# Tuning a minibinder against a phage integrase SAM-like domain

The starting design is a helical minibinder of 86 residues, set against a phage integrase SAM-like domain-containing protein from Flavobacteriaceae. Every structure and binding outcome here is computed from models of the complex, and none is measured.

Target sequence: MQTSRTFSIHFWLNLAKKKDDLAPIYARVTVDGKRAEIGLKRETSVTYWDTKSKKTASRAPEGKALNNYLDQVYAKLLECYKQLSSDFELVTAKRIKARFLGQDERYKTLLDLVTFHNENMLGVLKPGTLKNYYTTENYLKRFLTKRKKTNDIYLKQLSYEFIIDFEQYLRKSPSLNNAIPLNNNGIM

Starting binder: DDAREELREAYRELMRALRDPGSSRDEIRRALRRAIRALVRYADREGFPVGVSDLERIMARVTGSDPFLNLAIAILDAIAAEALEE

Predicted structure:
């Protein structure tokens, strides 16, 4: 199976915003040719910046501290990439940036996905149709609590076996048997 | 970027079928199947983790308006909407 083969991180100076000899530092994350850029809220000397190594050449304590910081940013971005891969989420530069900045909390669990869908369908689907989706959400919540002894699962835990267990739960629940219409053929 | 555009078209078709009260169960299933296939192709290019084949297996069990169809649609909608936001 193909993973992202082109994942890279580059540090660069935004010379368009240079003031005197100082320019802001950016990180560029590229995944399969698409990029996201992250301002690091740090400035450094253009004179001492080594464009080949993408680090400062300054030997002053401030220069050494900057390069250590850049190494830490690199390691963190790489960790964000690895986390997204393990969470069964799409891995894009935009998502790596969002996770690095603490802004990507959406769609990491099963109930988050279901809730997002149901909220987006408000005003799109008729109320009767949308009620069926809320009913599905409620069945799922009960299954998670009663059979899996949890409030939610991560997306990476969603499997065919999980779905079969959910089906078995629905068929064997007395309240669900009483609540589920027996004649559901041809109806939404 | 043909794969992304194909996913967008399949997603729009699924949403159209869901909004139209005249859509048959078979029409919704076909639109969902097309959208899952498009998501698989797009996800392969973007390095999407394993799990899309499980959506296809869930789809194979869908019969009418049961909770499985609703669950599969909800999952696809949430993933596709994020994938298309860029």
């Amino acid at each position: 199976m193909q993973t992202s083969r082109t994942f890279s991180i580059h540090f660069w100076l935004n010379l368009a915003k240079k003031k005197d000899d100082l320019a802001p530092i950016y990180a560029r994350v590229t995944v399969d040719g698409k990029r996201a850029e992250i301002g690091l809220k740090r400035e450094t000397s253009v004179t001492y910046w080594d464009t080949k190594s993408k680090k400062t050449a300054s030997r002053a304590p401030e220069g050494k501290a900057l390069n250590n910081y850049l190494d830490q940013v690199y390691a963190k971005l790489l960790e964000c990439y690895k986390q997204l891969s393990s969470d069964f989420e799409l891995v894009t530069a935009k998502r790596i940036k969002a996770r690095f900045l603490g802004q990507d909390e959406r769609y990491k669990t099963l109930l988050d996905l279901v809730t997002f869908h149901n909220e987006n369908m408000l005003g799109v689907l008729k109320p009767g149709t949308l009620k069926n989706y809320y009913t599905t959400e409620n069945y799922l919540k009960r299954f998670l609590t009663k059979r899996k002894k949890t409030n939610d699962i991560y997306l990476k835990q969603l499997s065919y076996e999980f779905i079969i267990d959910f089906e078995q739960y629905l068929r064997k629940s007395p309240s669900l048997n009483n609540a589920i219409p027996l004649n559901n053929n041809g109806i939404m | 970027d043909d794969a992304r555009e194909e996913l967008r078209e399949a997603y729009r078709e699924l949403m159209r079928a869901l909004r139209d009260p005249g859509s048959s169960r078979d029409e919704i299933r076909r639109a969902l199947r097309r959208a899952i296939r498009a998501l698989v192709r797009y996800a392969d290019r973007e390095g999407f983790p394993v799990g899309v084949s499980d959506l296809e297996r869930i789809m194979a069990r869908v019969t009418g308006s049961d909770p499985f169809l609703n669950l599969a649609i909800a999952i696809l909608d949430a993933i596709a909407a994020e994938a298309l936001e860029e």

All the target residues discussed are numbered above 86, so lower numbers belong to the binder. The binder's helix 4 lies across the target's helices, with A74 against V114 and H117, and D77 hydrogen-bonded to H117. Helix 3 rests on Y160 and I163, and its R61 forms a salt bridge with E167. In the loop between these two helices, P67 meets Y139 and L170, while F68 meets I163 and E167.

Each mutant is compared with the baseline, the best design so far.

## A to M at position 74

Predicted affinity following A to M at position 74 is roughly maintained. In helix 4, alanine touches the target's V114 and H117, and the longer methionine also reaches Y133 and T136. The pose shifts, and the added contacts bring no clear gain. The baseline stays.

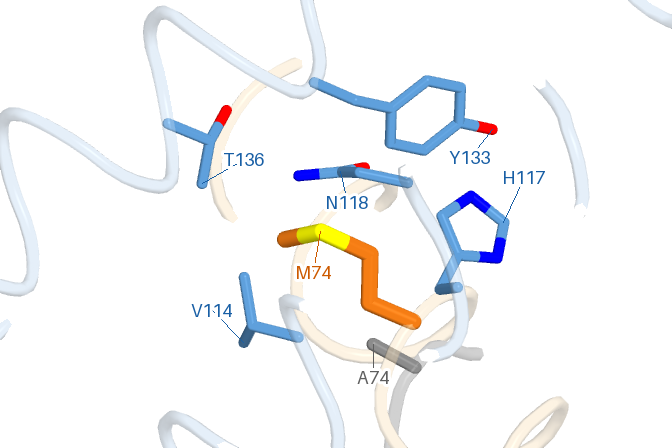
A to M at position 74 near V114, H117, Y133 and T136, with the old side chain gray, the new one orange and target residues blue. Each close-up shows one of several predicted models, with close polar atoms joined by dashes; the text follows the consensus of the predictions, so the two can differ.

## A to E at position 74

Modeled here is A to E at position 74, and it appears to impair binding. The model no longer places the binder with confidence. A charge beside the target's nonpolar V114 is probably costly to bury, and the substitution is dropped.

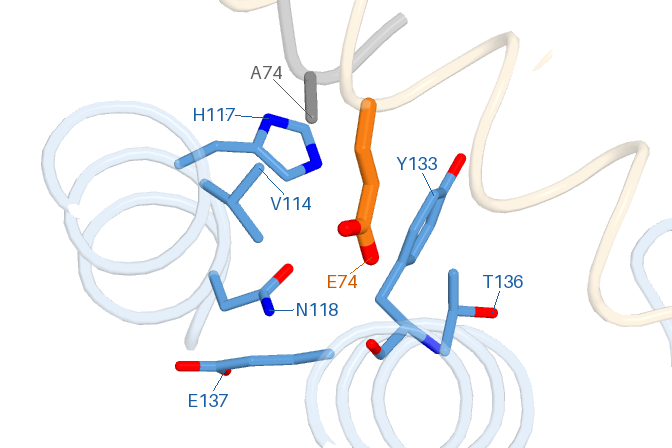
A to E at position 74, with the target's V114, H117, Y133 and E137.

## F to Y at position 48, D to S at 54, A to K at 74

Probably, F to Y at position 48, D to S at 54 and A to K at 74 leave the binder holding the target far less tightly. No reliable pose emerges. Of the two loop residues, F48 had no stable contact and D54 touched S159. A second charged residue at 74 is a natural suspect, though it is not tested alone. None is kept.

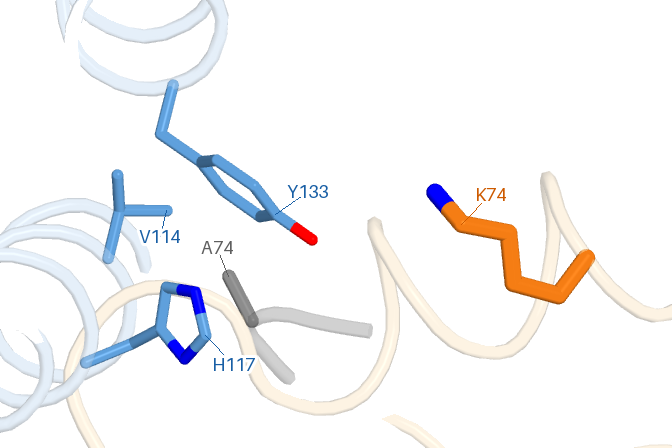
A to K at position 74 near V114, H117 and Y133, with the mutant laid onto the earlier design's pose.

## V to T at position 50, R to K at 57, P to Y at 67

With V to T at position 50, R to K at 57 and P to Y at 67, the complex is predicted to form far more readily. Loop residue T50 only grazes L155, and K57 in helix 3 rests on Y160 as arginine did. Y67 gives up proline's contact with Y139, keeps L170 and adds E167, R171 and L182.

The pose shifts, bringing V52 onto L155 and G51 into a backbone hydrogen bond with K156. The broad tyrosine ring plausibly helps, but the credit belongs to the group, which becomes the baseline.

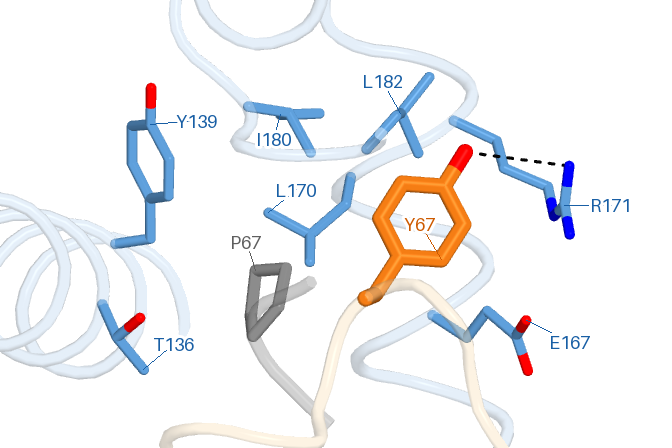
P to Y at position 67, with the target's Y139, E167, L170, R171 and L182.

## D to S at position 1, A to M at 74

The predicted affinity conferred by D to S at position 1 and A to M at 74 exceeds the baseline's. Position 1 has no lasting contact either way. A74 now touches only H117, and methionine adds V114, Y133 and T136.

Methionine made little difference earlier, so the new pose may suit it better, although S1 could also contribute. Both are carried forward.

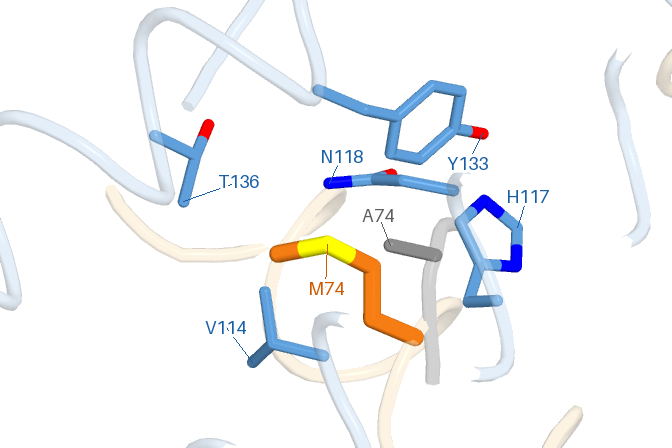
A to M at position 74, with the target's V114, H117, Y133 and T136.

## V to T at position 52, Y to Q at 67, E to I at 82

Computed affinity drops sharply following V to T at position 52, Y to Q at 67 and E to I at 82. T52 loses L155, and Q67 leaves R171 and merely brushes L182. In helix 4, I82 gives up contact with Y107 and a salt bridge to R106. Any of these losses could matter, and the baseline stands.

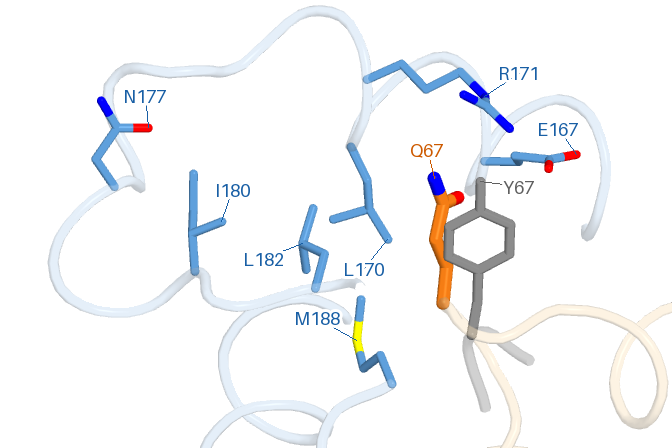
Y to Q at position 67, with the target's L170, R171 and L182.

## D to K at position 77

In the model, D to K at position 77 appears to impair binding severely. Lysine lies against H117 and M121 but loses aspartate's hydrogen bond to H117. The pose shifts, and the binder's I75 and I79 leave L110 and L113. The short acidic side chain may anchor helix 4, and it stays.

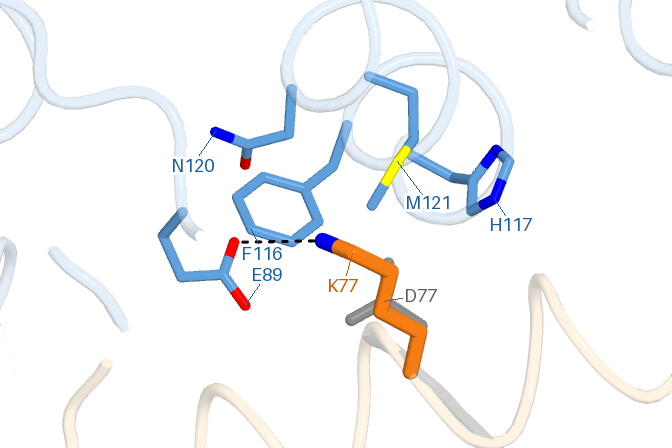
D to K at position 77 near F116, H117 and M121, with the old binder laid onto the new pose.

## R to E at position 45, L to Y at 69, I to V at 75

R to E at position 45, L to Y at 69 and I to V at 75 probably loosen binding. Position 45, in helix 2, stays off the target. In helix 4, Y69 loses leucine's contact with I187, and the shorter V75 trades L110 for L158 as the pose moves. Disturbed nonpolar packing is a plausible cause, and the mutant is set aside.

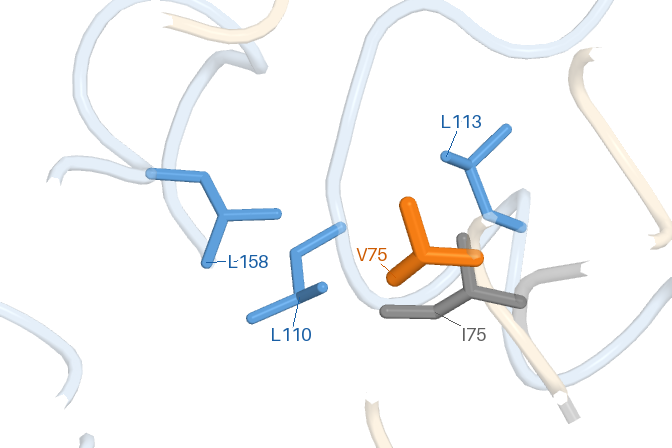
I to V at position 75, with the target's L110, L113 and L158.

## F to L at position 68

If the binder takes F to L at position 68, its complex is expected to form more readily. Phenylalanine touches I163, F166, E167 and L170, while leucine retains only F166 and E167. Elsewhere, the backbones of L18 and D20 gain hydrogen bonds to N184, and R25 gains one to the backbone of P181.

The smaller side chain may let the binder settle more comfortably, even with fewer local contacts. This mutant becomes the baseline.

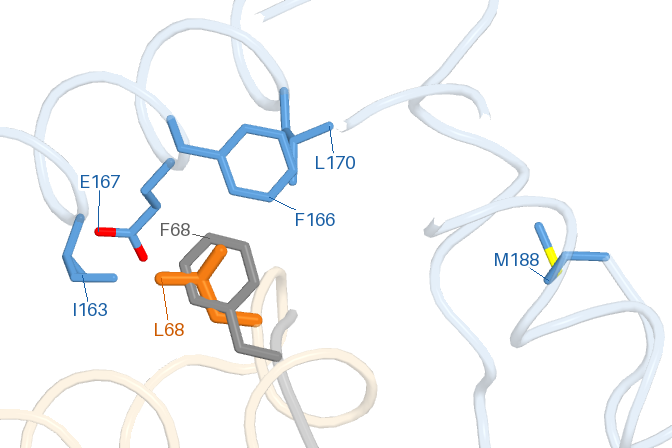
F to L at position 68, with the target's I163, F166, E167 and L170.

## R to Y at position 45, K to I at 57, A to Q at 81

Predicted affinity with R to Y at position 45, K to I at 57 and A to Q at 81 trails the baseline's by a wide margin. Y45 skims K94, I57 still meets Y160, and Q81 in helix 4 still meets F116. The pose shifts and the new bonds to N184 and P181 vanish, but the local contacts single out no cause. All three are dropped.

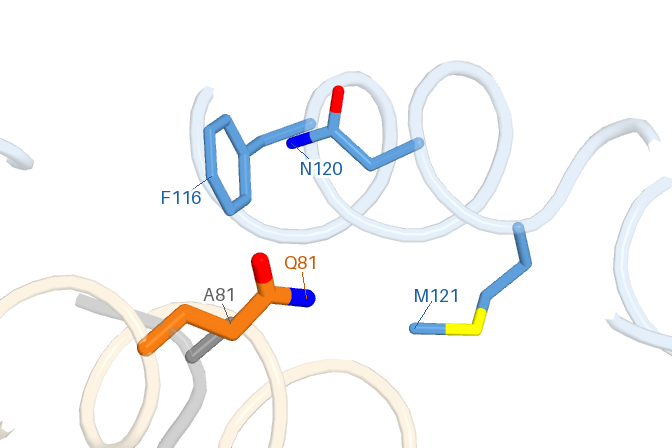
A to Q at position 81, with the target's F116, N120 and M121.

## I to M at position 58, D to M at 77

Modeled affinity decreases following I to M at position 58 and D to M at 77. In helix 3, isoleucine spans L158, S159, Y160 and I163, whereas methionine keeps only I163. M77, like lysine before it, reaches M121 but lacks the hydrogen bond to H117. Either loss could be responsible, and neither substitution is kept.

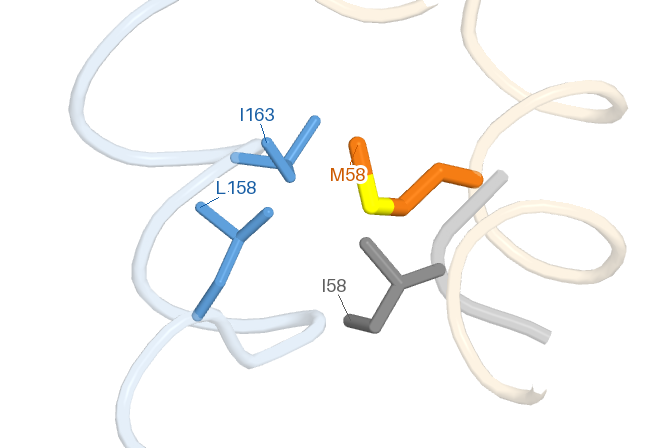
I to M at position 58 near L158 and I163, with the old binder laid onto the new pose.

## G to Y at position 51

The model suggests that G to Y at position 51 weakens binding. This loop glycine sits lightly against L155 and K156. Tyrosine presses on L155, but the pose shifts, V52 loses L155 and I58 loses L158. The ring seems to displace useful neighbors, so glycine stays.

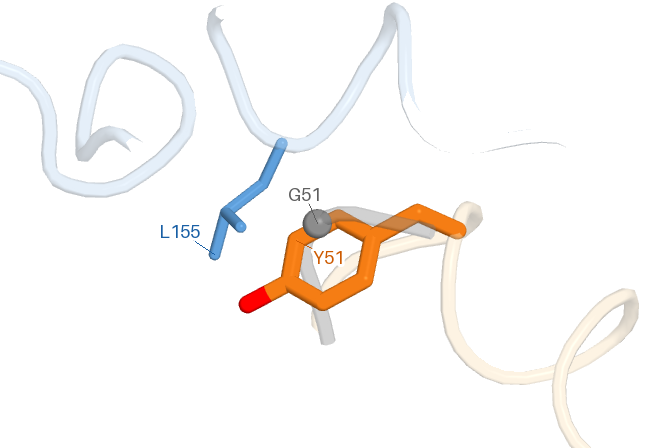
G to Y at position 51 beside L155, with the old binder laid onto the new pose.

## G to L at position 51, N to Y at 70

Probably, G to L at position 51 and N to Y at 70 leave the binder attached far less tightly. L51 reaches L158. In helix 4, Y70 keeps asparagine's contacts with Y133 and T136, adds M188 and hydrogen-bonds to N132. Yet the pose moves and the bonds to N184 and P181 disappear. Extra bulk at either site may unseat the binder, and the baseline is unchanged.

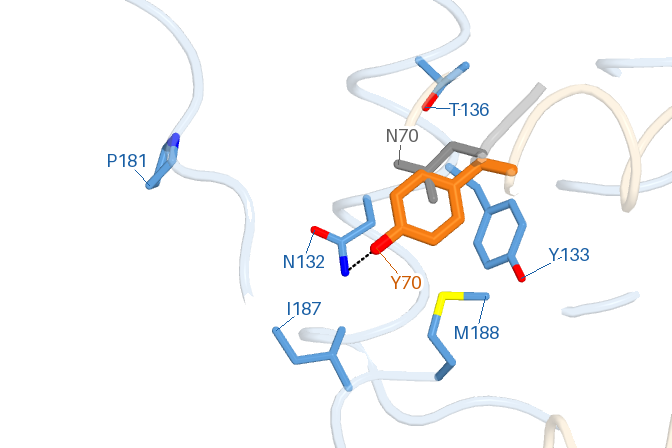
N to Y at position 70, with the target's N132, Y133, T136 and M188.

## D to N at position 20, R to H at 45

Given D to N at position 20 and R to H at 45, the complex is predicted to form about as readily. The loop's backbone hydrogen bond to N184 fades to a glancing contact, and H45 stays clear of the target. That bond seems dispensable. The baseline remains.

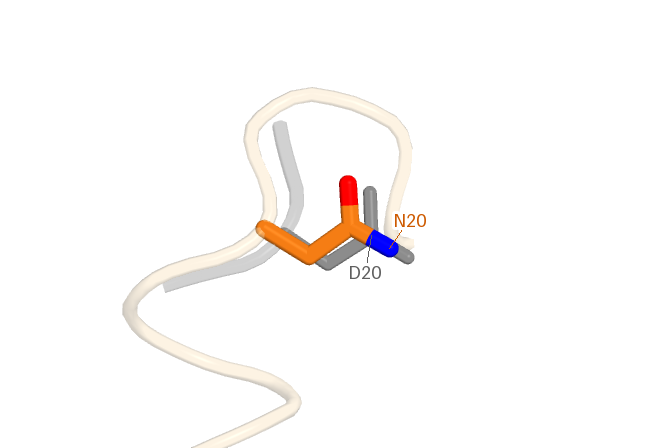
D to N at position 20, with no target residue close enough to be drawn.

## D to Y at position 20, R to L at 25, D to T at 66

The computed affinity from D to Y at position 20, R to L at 25 and D to T at 66 falls below the baseline's. Y20 loses the bond to N184, and L25 in helix 2 loses both the bond to P181 and contact with L182. Loop residue T66 keeps I180, but nearby S65 loses a hydrogen bond to E167 and Y67 leaves R171. These losses may add up, and the mutant is discarded.

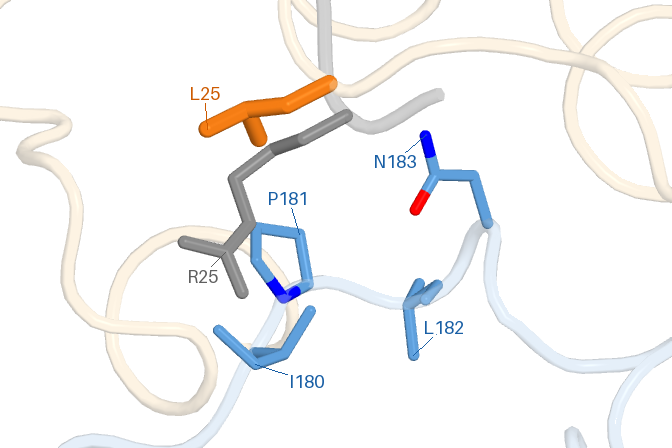
R to L at position 25, with the target's P181, L182 and N183.

## Y to W at position 67

Predicted affinity following Y to W at position 67 holds about steady. Tryptophan keeps L170 and R171 and swaps I180 for L176, suggesting that either ring fits. The bonds from L18 and D20 to N184 go at no evident cost. Tyrosine stays.

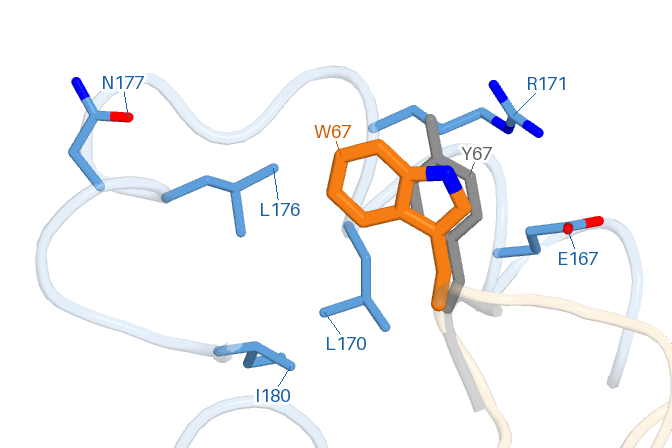
Y to W at position 67, with the target's L170, R171, L176 and I180.

## The overall best design

Final binder: SDAREELREAYRELMRALRDPGSSRDEIRRALRRAIRALVRYADREGFPTGVSDLEKIMARVTGSDYLLNLAIMILDAIAAEALEE

This design carries S1, T50, K57, Y67, L68 and M74. It is predicted to bind far better than the starting design, with a confidently modeled interface.

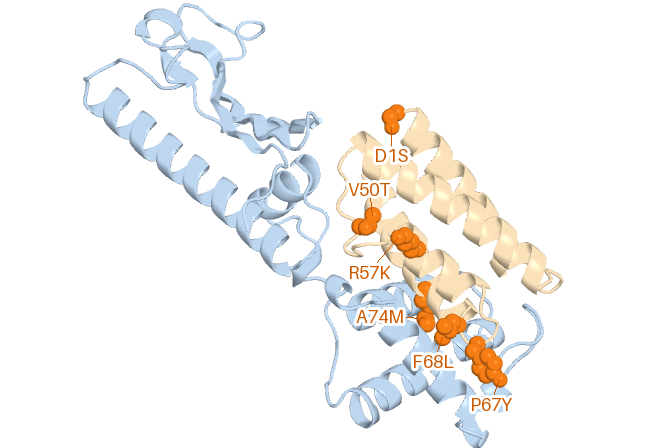
The final complex, with the target pale blue, the binder pale orange and side chains that differ from the start as orange spheres.

## What this target wants from a binder

Along helix 4, the predictions favor a hydrogen-bonding aspartate at 77 for the target's H117, and a flexible nonpolar methionine at 74 among V114, H117, Y133 and T136. In the preceding loop, they favor an aromatic ring at 67 against L170 and R171, and leucine over phenylalanine at 68.

The best model also sets branched nonpolar residues at 52, 58 and 75 against L155, I163 and L110 respectively, and pairs R61 with E167, though none of these is tested alone.

The predictions disfavor charge at 74, lysine at 77 and bulk at 51. They also caution against chasing extra contacts: mutants that add some while shifting the pose often fare worse.